# Mutating a minibinder against a Morchella stress-response A/B barrel domain-containing protein

Target sequence: MTITHIVMLKYPEGTSEATIKQTLDDAIALKSTCLHPKTGKPYMLSVKAGRDNSPEGIQNGFTHLFVMEFENAEDRDYYVAKDPVHQVYVKMLGALPIGAVMVMDFEGGCY

Starting binder: QNFFEEEFTKAQIYRWIKGLIEVIEESGMSKEEKEELIKEFKNEKFDFKRLLKVIRKIPKALRKQ

Here is the predicted structure of the unmutated complex.
């Protein structure tokens, strides 16, 4: 059963469009640059990123998000804890004055 | 046209290189292994294909610790 990994971002007021595009483009690149430690091949099934456009108005100030899918919890655990490319991405985000980050994960059908 | 190169800009590749060097330096690898991996970024014009080659080597080097 796949694992869905969701990262929501709150960009500060005045953050340039170029900076935002850079962070989302870099998240999308993880699909190609995160490689399985045994096979040397990409292991992330998908990544999607974008600006919030929900009309309901209850985003609580979050502005953008990206969503990743992994085949299983083992691959997700490697990604968050050990993948050196993920570590690079975390460093890139840490260099930006992002106001908040929220992360939630789920497995489909688990309530 | 060279579609792969346009998918990853020169600026993206540079940011990934800089970040990988930092991760390697901060790792528990031996000094010799760190030097070997970092040398890959200095010797030739760097591109996405070479970036992936270095990325593949990092987990192997870490397992030797």
């Amino acid at each position: 059963m796949t694992i869905t990994h969701i990262v929501m971002l709150k960009y500060p007021e005045g953050t340039s469009e170029a900076t935002i595009k850079q962070t989302l483009d870099d998240a999308i690149a993880l699909k190609s640059t995160c490689l399985h430690p045994k096979t040397g091949k990409p292991y992330m099934l998908s990544v999607k990123a974008g600006r919030d456009n929900s009309p309901e108005g209850i985003q609580n100030g979050f502005t953008h998000l990206f969503v990743m899918e992994f085949e299983n919890a083992e691959d997700r655990d490697y990604y968050v804890a050990k993948d050196p490319v993920h570590q690079v991405y975390v460093k890139m985000l840490g260099a930006l004055p992002i106001g908040a980050v929220m992360v939630m994960d789920f497995e489909g059908g688990c309530y | 046209q060279n579609f792969f190169e346009e998918e990853f800009t020169k600026a993206q590749i540079y940011r990934w290189i800089k970040g990988l060097i930092e991760v390697i330096e901060e790792s528990g690898m031996s000094k010799e292994e760190k030097e070997e991996l970092i040398k890959e970024f200095k010797n030739e014009k760097f591109d996405f294909k070479r970036l992936l080659k270095v990325i593949r080597k990092i987990p192997k080097a870490l397992r030797k610790q």

All structures and binding effects here are computed, not measured.

## p.Trp16His + p.Glu26Asp

Could p.Trp16His + p.Glu26Asp boost predicted binding? No, predicted binding falls sharply, and the candidate cannot be placed reliably. In the starting binder, our first reference, Trp16 of helix 1 rests on target Asp26, Leu30, Val85, Val88, Tyr89 and Met92, while binder Glu26 forms a salt bridge with target Lys91. Histidine may be too small and polar for that largely hydrophobic patch, and aspartate shortens the reach toward the lysine.

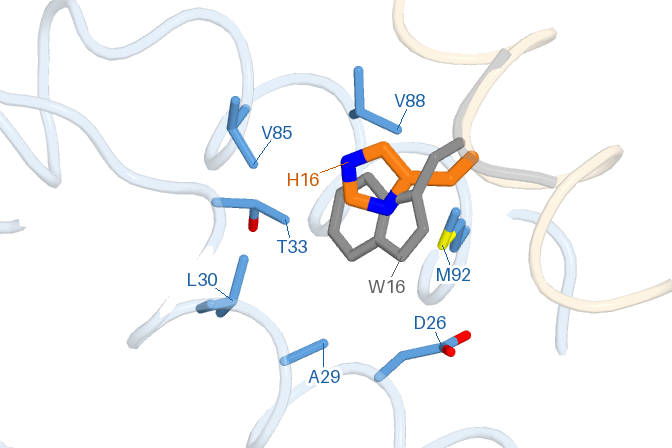
p.Trp16His overlaid on the reference pose near target Leu30, Val85 and Met92, with the old side chain gray, the new orange and target residues blue. Dashes in these pictures mark polar contacts in a single prediction; only those that persist from model to model count as bonds in the text.

## p.Val23Ala + p.Arg56Lys

Would you expect p.Val23Ala + p.Arg56Lys to help the binder engage? No, it is expected to hinder engagement greatly, leaving no dependable pose. Binder Val23 covers target Pro84, Gln87, Val88 and Lys91, a surface alanine would fill less well. Arg56, in binder helix 3, lies against target Leu35 and hydrogen-bonds to the Gly40 backbone; lysine keeps its charge but changes its geometry.

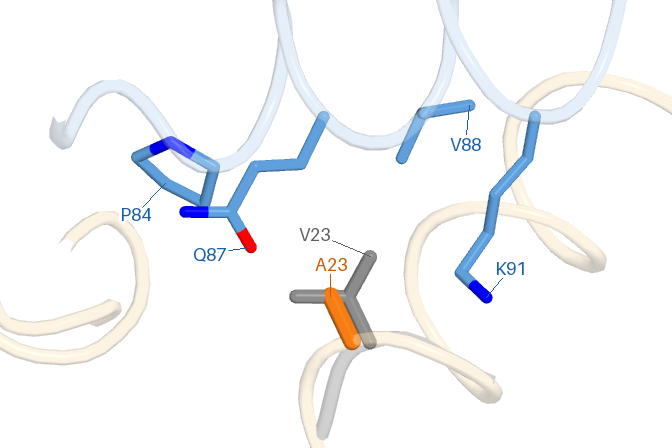
p.Val23Ala overlaid on the reference pose near target Pro84, Gln87, Val88 and Lys91.

## p.Glu6Tyr + p.Trp16Phe

Is the binder predicted to bind better with p.Glu6Tyr + p.Trp16Phe? Yes, predicted binding is better, and this becomes the reference. Binder Phe16 keeps much of tryptophan's footprint, giving up target Val88 and Tyr89 but adding Ala29. Binder Gln12 gains a hydrogen bond to the target's Asp25 backbone, and binder Phe48 reaches target Thr33. The smaller hydrophobic ring may seat better, though binder loop residue Tyr6 could contribute despite having no steady contact.

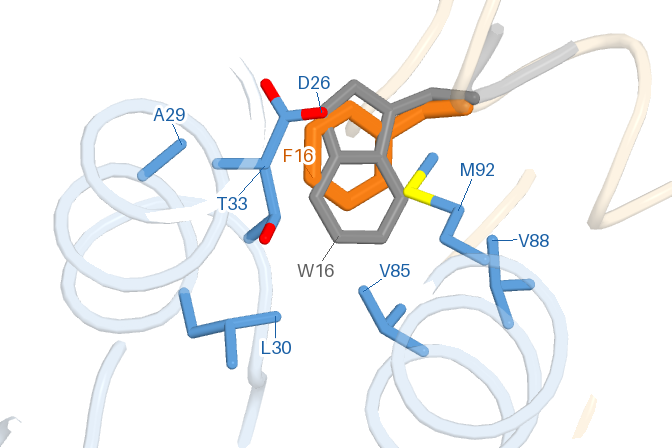
p.Trp16Phe beside target Asp26, Ala29, Leu30, Val85 and Met92.

## p.Gln12Lys + p.Glu26Gln + p.Phe48Ser

Does p.Gln12Lys + p.Glu26Gln + p.Phe48Ser strengthen or weaken the modelled complex? It is predicted to weaken it severely, with no credible pose. The mutations replace the glutamine bonded to target Asp25 and Asp26, neutralize the partner of target Lys91, and remove the ring lying on target Ser32 and Thr33. Any of these could matter.

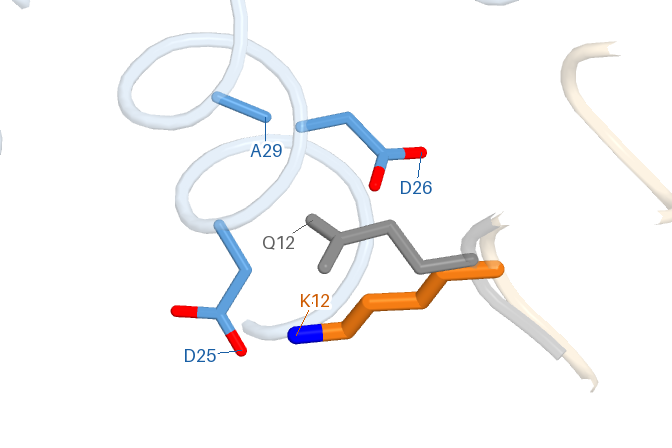
p.Gln12Lys overlaid on the reference pose near target Asp25, Asp26 and Ala29.

## p.Leu52Tyr + p.Arg63Leu

Is p.Leu52Tyr + p.Arg63Leu predicted to bind more weakly than the reference, or more strongly? Much more weakly, by the prediction, and its placement is uncertain. Binder Leu52 nestles against target Thr33 and Leu35, where tyrosine may be too bulky. Binder Arg63 only grazes target Pro37, but its replacement cannot be cleared of blame.

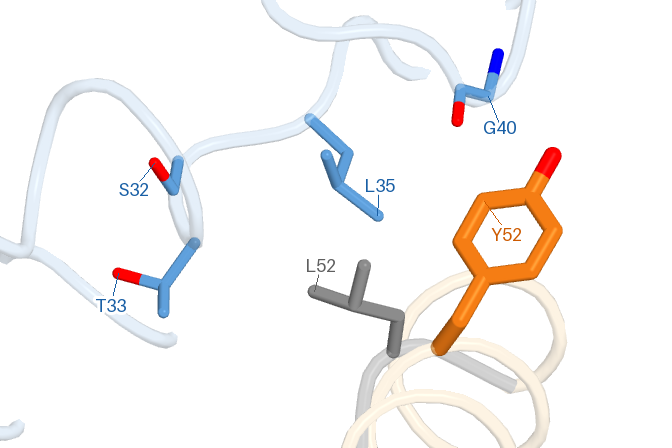
p.Leu52Tyr overlaid on the reference pose near target Thr33 and Leu35.

## p.Tyr6Val + p.Gln12Leu + p.Glu26Thr

Could p.Tyr6Val + p.Gln12Leu + p.Glu26Thr boost predicted binding? No, computed binding drops steeply, and no trustworthy pose emerges. Binder Tyr6 has no steady contact to lose. However, leucine cannot reproduce binder Gln12's hydrogen bonds to target Asp25 and Asp26, and threonine cannot form a salt bridge with target Lys91.

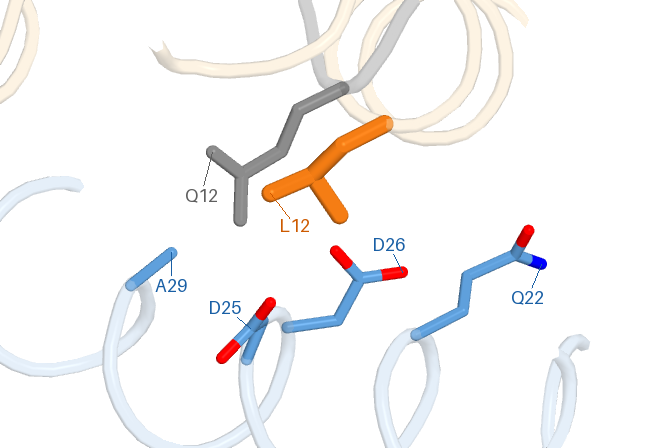
p.Gln12Leu overlaid on the reference pose near target Asp25 and Asp26.

## p.Gln12Ala + p.Glu26Asp

Would you expect p.Gln12Ala + p.Glu26Asp to help engagement? No, it is expected to hinder it greatly. Binder Ala12 touches target Asp26 without hydrogen bonding, and the shortened acid at binder position 26 scarcely reaches target Lys91. The pose shifts: binder Ile13 and Phe16 meet target Thr33, while binder Val23 leaves target Pro84 and Gln87. The lost polar links may have held helix 1 in register.

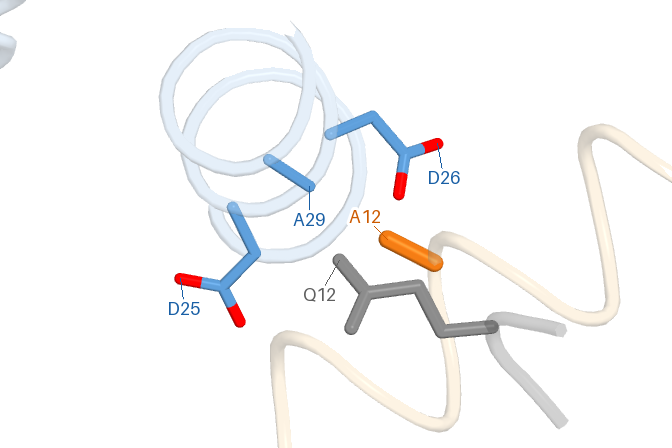
p.Gln12Ala beside target Asp25, Asp26 and Ala29.

## p.Ile55Tyr + p.Arg56Met

Is the binder predicted to bind better with p.Ile55Tyr + p.Arg56Met? No, predicted binding is far worse, without a reliable pose. Binder Ile55 fits against target Leu35 and Val85, where tyrosine could crowd the interface. Methionine also lacks the polar tip arginine offers the target's Gly40 backbone.

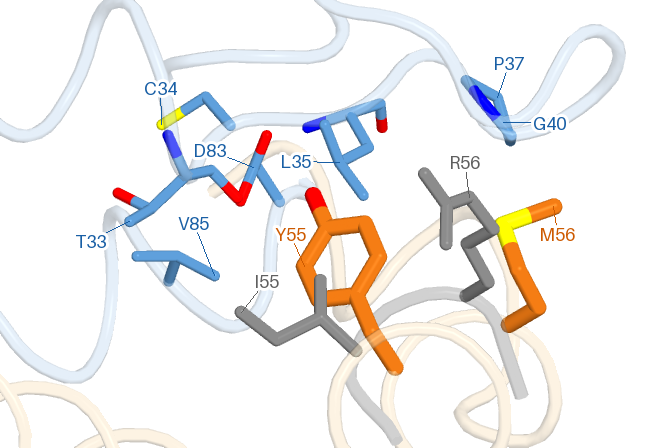
p.Ile55Tyr + p.Arg56Met overlaid on the reference pose near target Leu35, Gly40 and Val85.

## p.Phe8Met

Does p.Phe8Met strengthen or weaken the modelled complex? It is predicted to strengthen it, and the candidate becomes the reference. This binder loop residue keeps target Ala29 and trades Ser32 for Thr33, which binder Phe48 stops touching. The mutation stands alone, so it earns the credit; flexible methionine may follow the target helix better than a rigid ring.

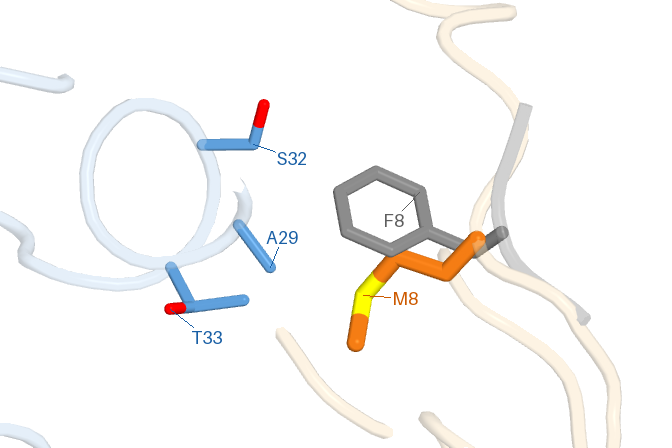
p.Phe8Met beside target Ala29, Ser32 and Thr33.

## p.Tyr6Phe + p.Glu26Asn + p.Arg56Gln

Is p.Tyr6Phe + p.Glu26Asn + p.Arg56Gln expected to bind more weakly or more strongly? More weakly, by the prediction. Binder Phe6 settles on target Ser32, and binder Gln56 preserves arginine's contacts, including the hydrogen bond. But binder Asn26 loses the salt bridge to target Lys91, and nearby Val23 lets go of target Pro84, Gln87 and Val88. That loosening plausibly outweighs a new contact between binder Phe16 and target Val88.

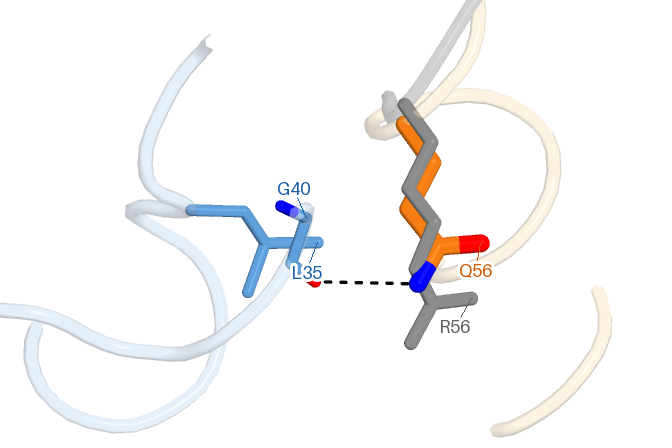
p.Arg56Gln beside target Leu35 and Gly40.

## p.Glu5Gly

Could p.Glu5Gly boost predicted binding? No, it is predicted to reduce binding drastically, with no dependable pose. Binder Glu5 sits in a loop without steady target contact, so the contacts do not explain this result.

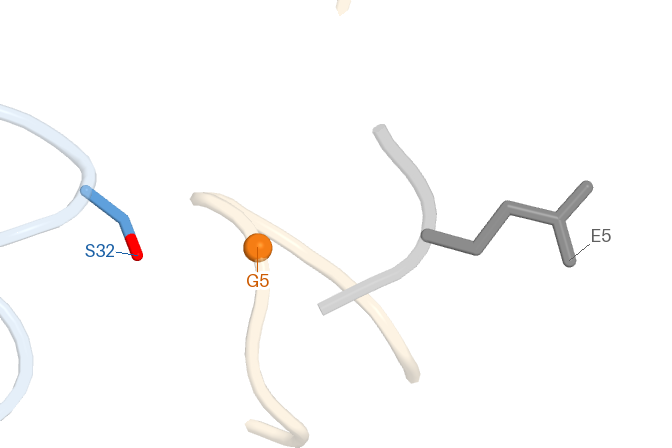
p.Glu5Gly overlaid on the reference pose near target Ser32.

## p.Phe16Arg + p.Glu22Ser + p.Arg56Tyr

Would you expect p.Phe16Arg + p.Glu22Ser + p.Arg56Tyr to help engagement? No, it is expected to hinder it badly; the candidate finds no convincing position. Arginine brings charge to the hydrophobic patch of target Leu30, Val85 and Met92, a probable cost. Tyrosine may also fit poorly beside target Gly40, whereas binder Glu22 has only a glancing contact with target Lys91 to lose.

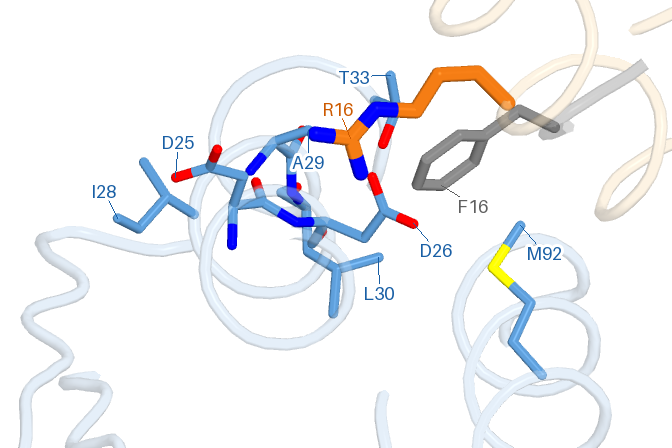
p.Phe16Arg overlaid on the reference pose near target Asp26, Leu30 and Met92.

## p.Phe4Ser + p.Glu5Gly + p.Pro59Asn

Is the binder predicted to bind better with p.Phe4Ser + p.Glu5Gly + p.Pro59Asn? Yes, predicted binding is better, making this the reference. Binder Pro59 rests on target Pro37; Asn59 instead hydrogen-bonds to the target's Leu35 backbone and touches Pro84. Binder Ile55, Leu62 and Arg63 gain target Thr33, Pro84 and Pro37, respectively. Removing proline may let helix 3 settle closer, but the loop mutations, though making no steady contact, could contribute. The effect of p.Glu5Gly appears to depend on its context.

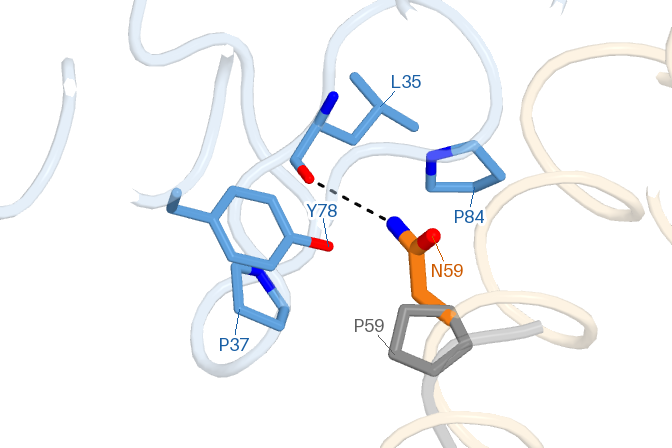
p.Pro59Asn beside target Leu35, Pro37 and Pro84.

## p.Glu44Pro

Does p.Glu44Pro strengthen or weaken the modelled complex? It is predicted to do neither, so the reference stays. Neither side chain steadily touches the target, and this binder loop seems to tolerate proline's rigidity.

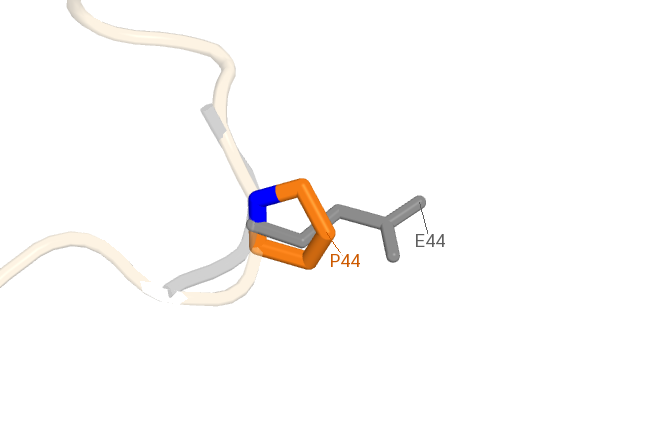
p.Glu44Pro, with no target residue close enough to draw.

## p.Glu44Pro + p.Lys45Asn

Is p.Glu44Pro + p.Lys45Asn predicted to bind more weakly or more strongly? Neither; predicted binding is roughly equal, and the reference stands. Both binder loop positions stay clear of the interface, which may be why losing their charges matters little.

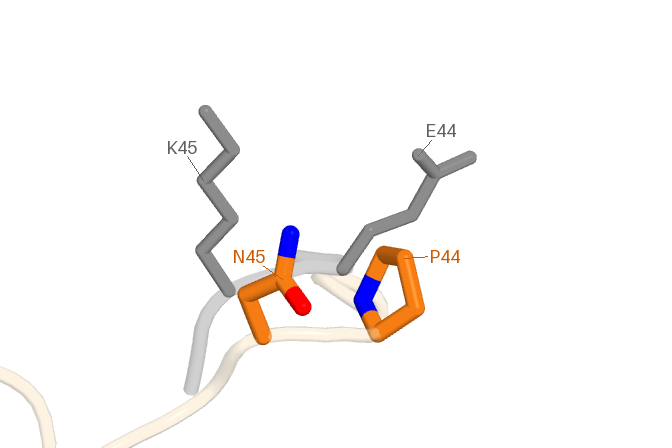
p.Glu44Pro + p.Lys45Asn, with no target residue close enough to draw.

## p.Leu51Phe + p.Ile55Thr + p.Ile58Val

Could p.Leu51Phe + p.Ile55Thr + p.Ile58Val boost predicted binding? No, computed binding stays about level, and the mutations are not kept. Binder Phe51 presses on target Thr33, which leucine only brushes. Binder Thr55 keeps target Leu35 but loses Thr33 and Val85, while binder Val58 still meets target Pro84. Gains and losses along helix 3 may cancel.

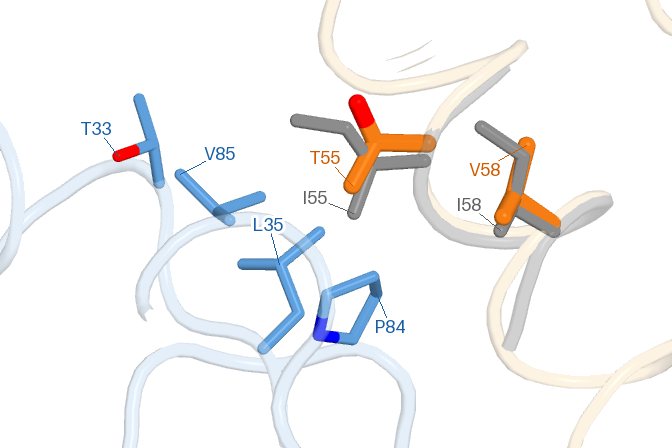
p.Ile55Thr + p.Ile58Val beside target Thr33, Leu35, Pro84 and Val85.

## The resulting binder

The best design carries p.Phe4Ser + p.Glu5Gly + p.Glu6Tyr + p.Phe8Met + p.Trp16Phe + p.Pro59Asn. It has a confidently modelled interface and is predicted to bind far better than the start.

Final binder: QNFSGYEMTKAQIYRFIKGLIEVIEESGMSKEEKEELIKEFKNEKFDFKRLLKVIRKINKALRKQ

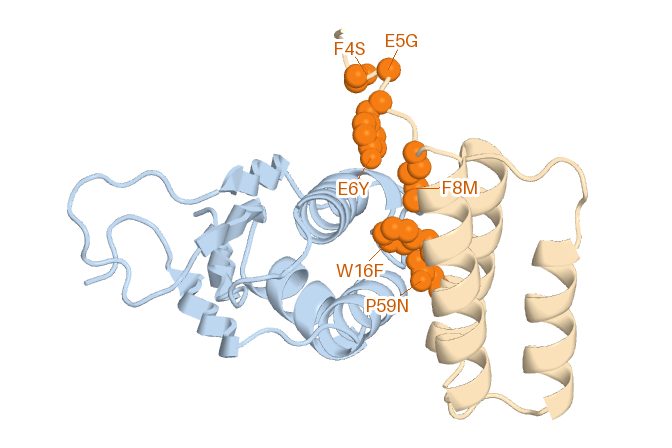
The whole final complex, target pale blue and binder pale orange, with side chains that differ from the start as orange spheres.

## What this target wants

On binder helix 1, the predictions favor a hydrophobic ring, Phe16, over target Leu30, Val85 and Met92, with binder Leu20 and Val23 covering target Val88 and Pro84. Polar links flank this core: binder Gln12 and Arg15 engage target Gln22, Asp25 and Asp26, and binder Glu26 pairs with target Lys91. In the preceding loop, flexible Met8 suits target Ala29 and Thr33.

On helix 3, they favor modest side chains at 52, 55 and 58 against target Leu35 and Pro84, with hydrogen-bond donors, Arg56 and Asn59, facing the target's loop backbone.

They argue against polar or charged residues at binder position 16, tyrosine at 52 or 55, shrinking Val23, and replacing Gln12 or Glu26. Each warning comes from combined mutations, so the individual costs remain uncertain.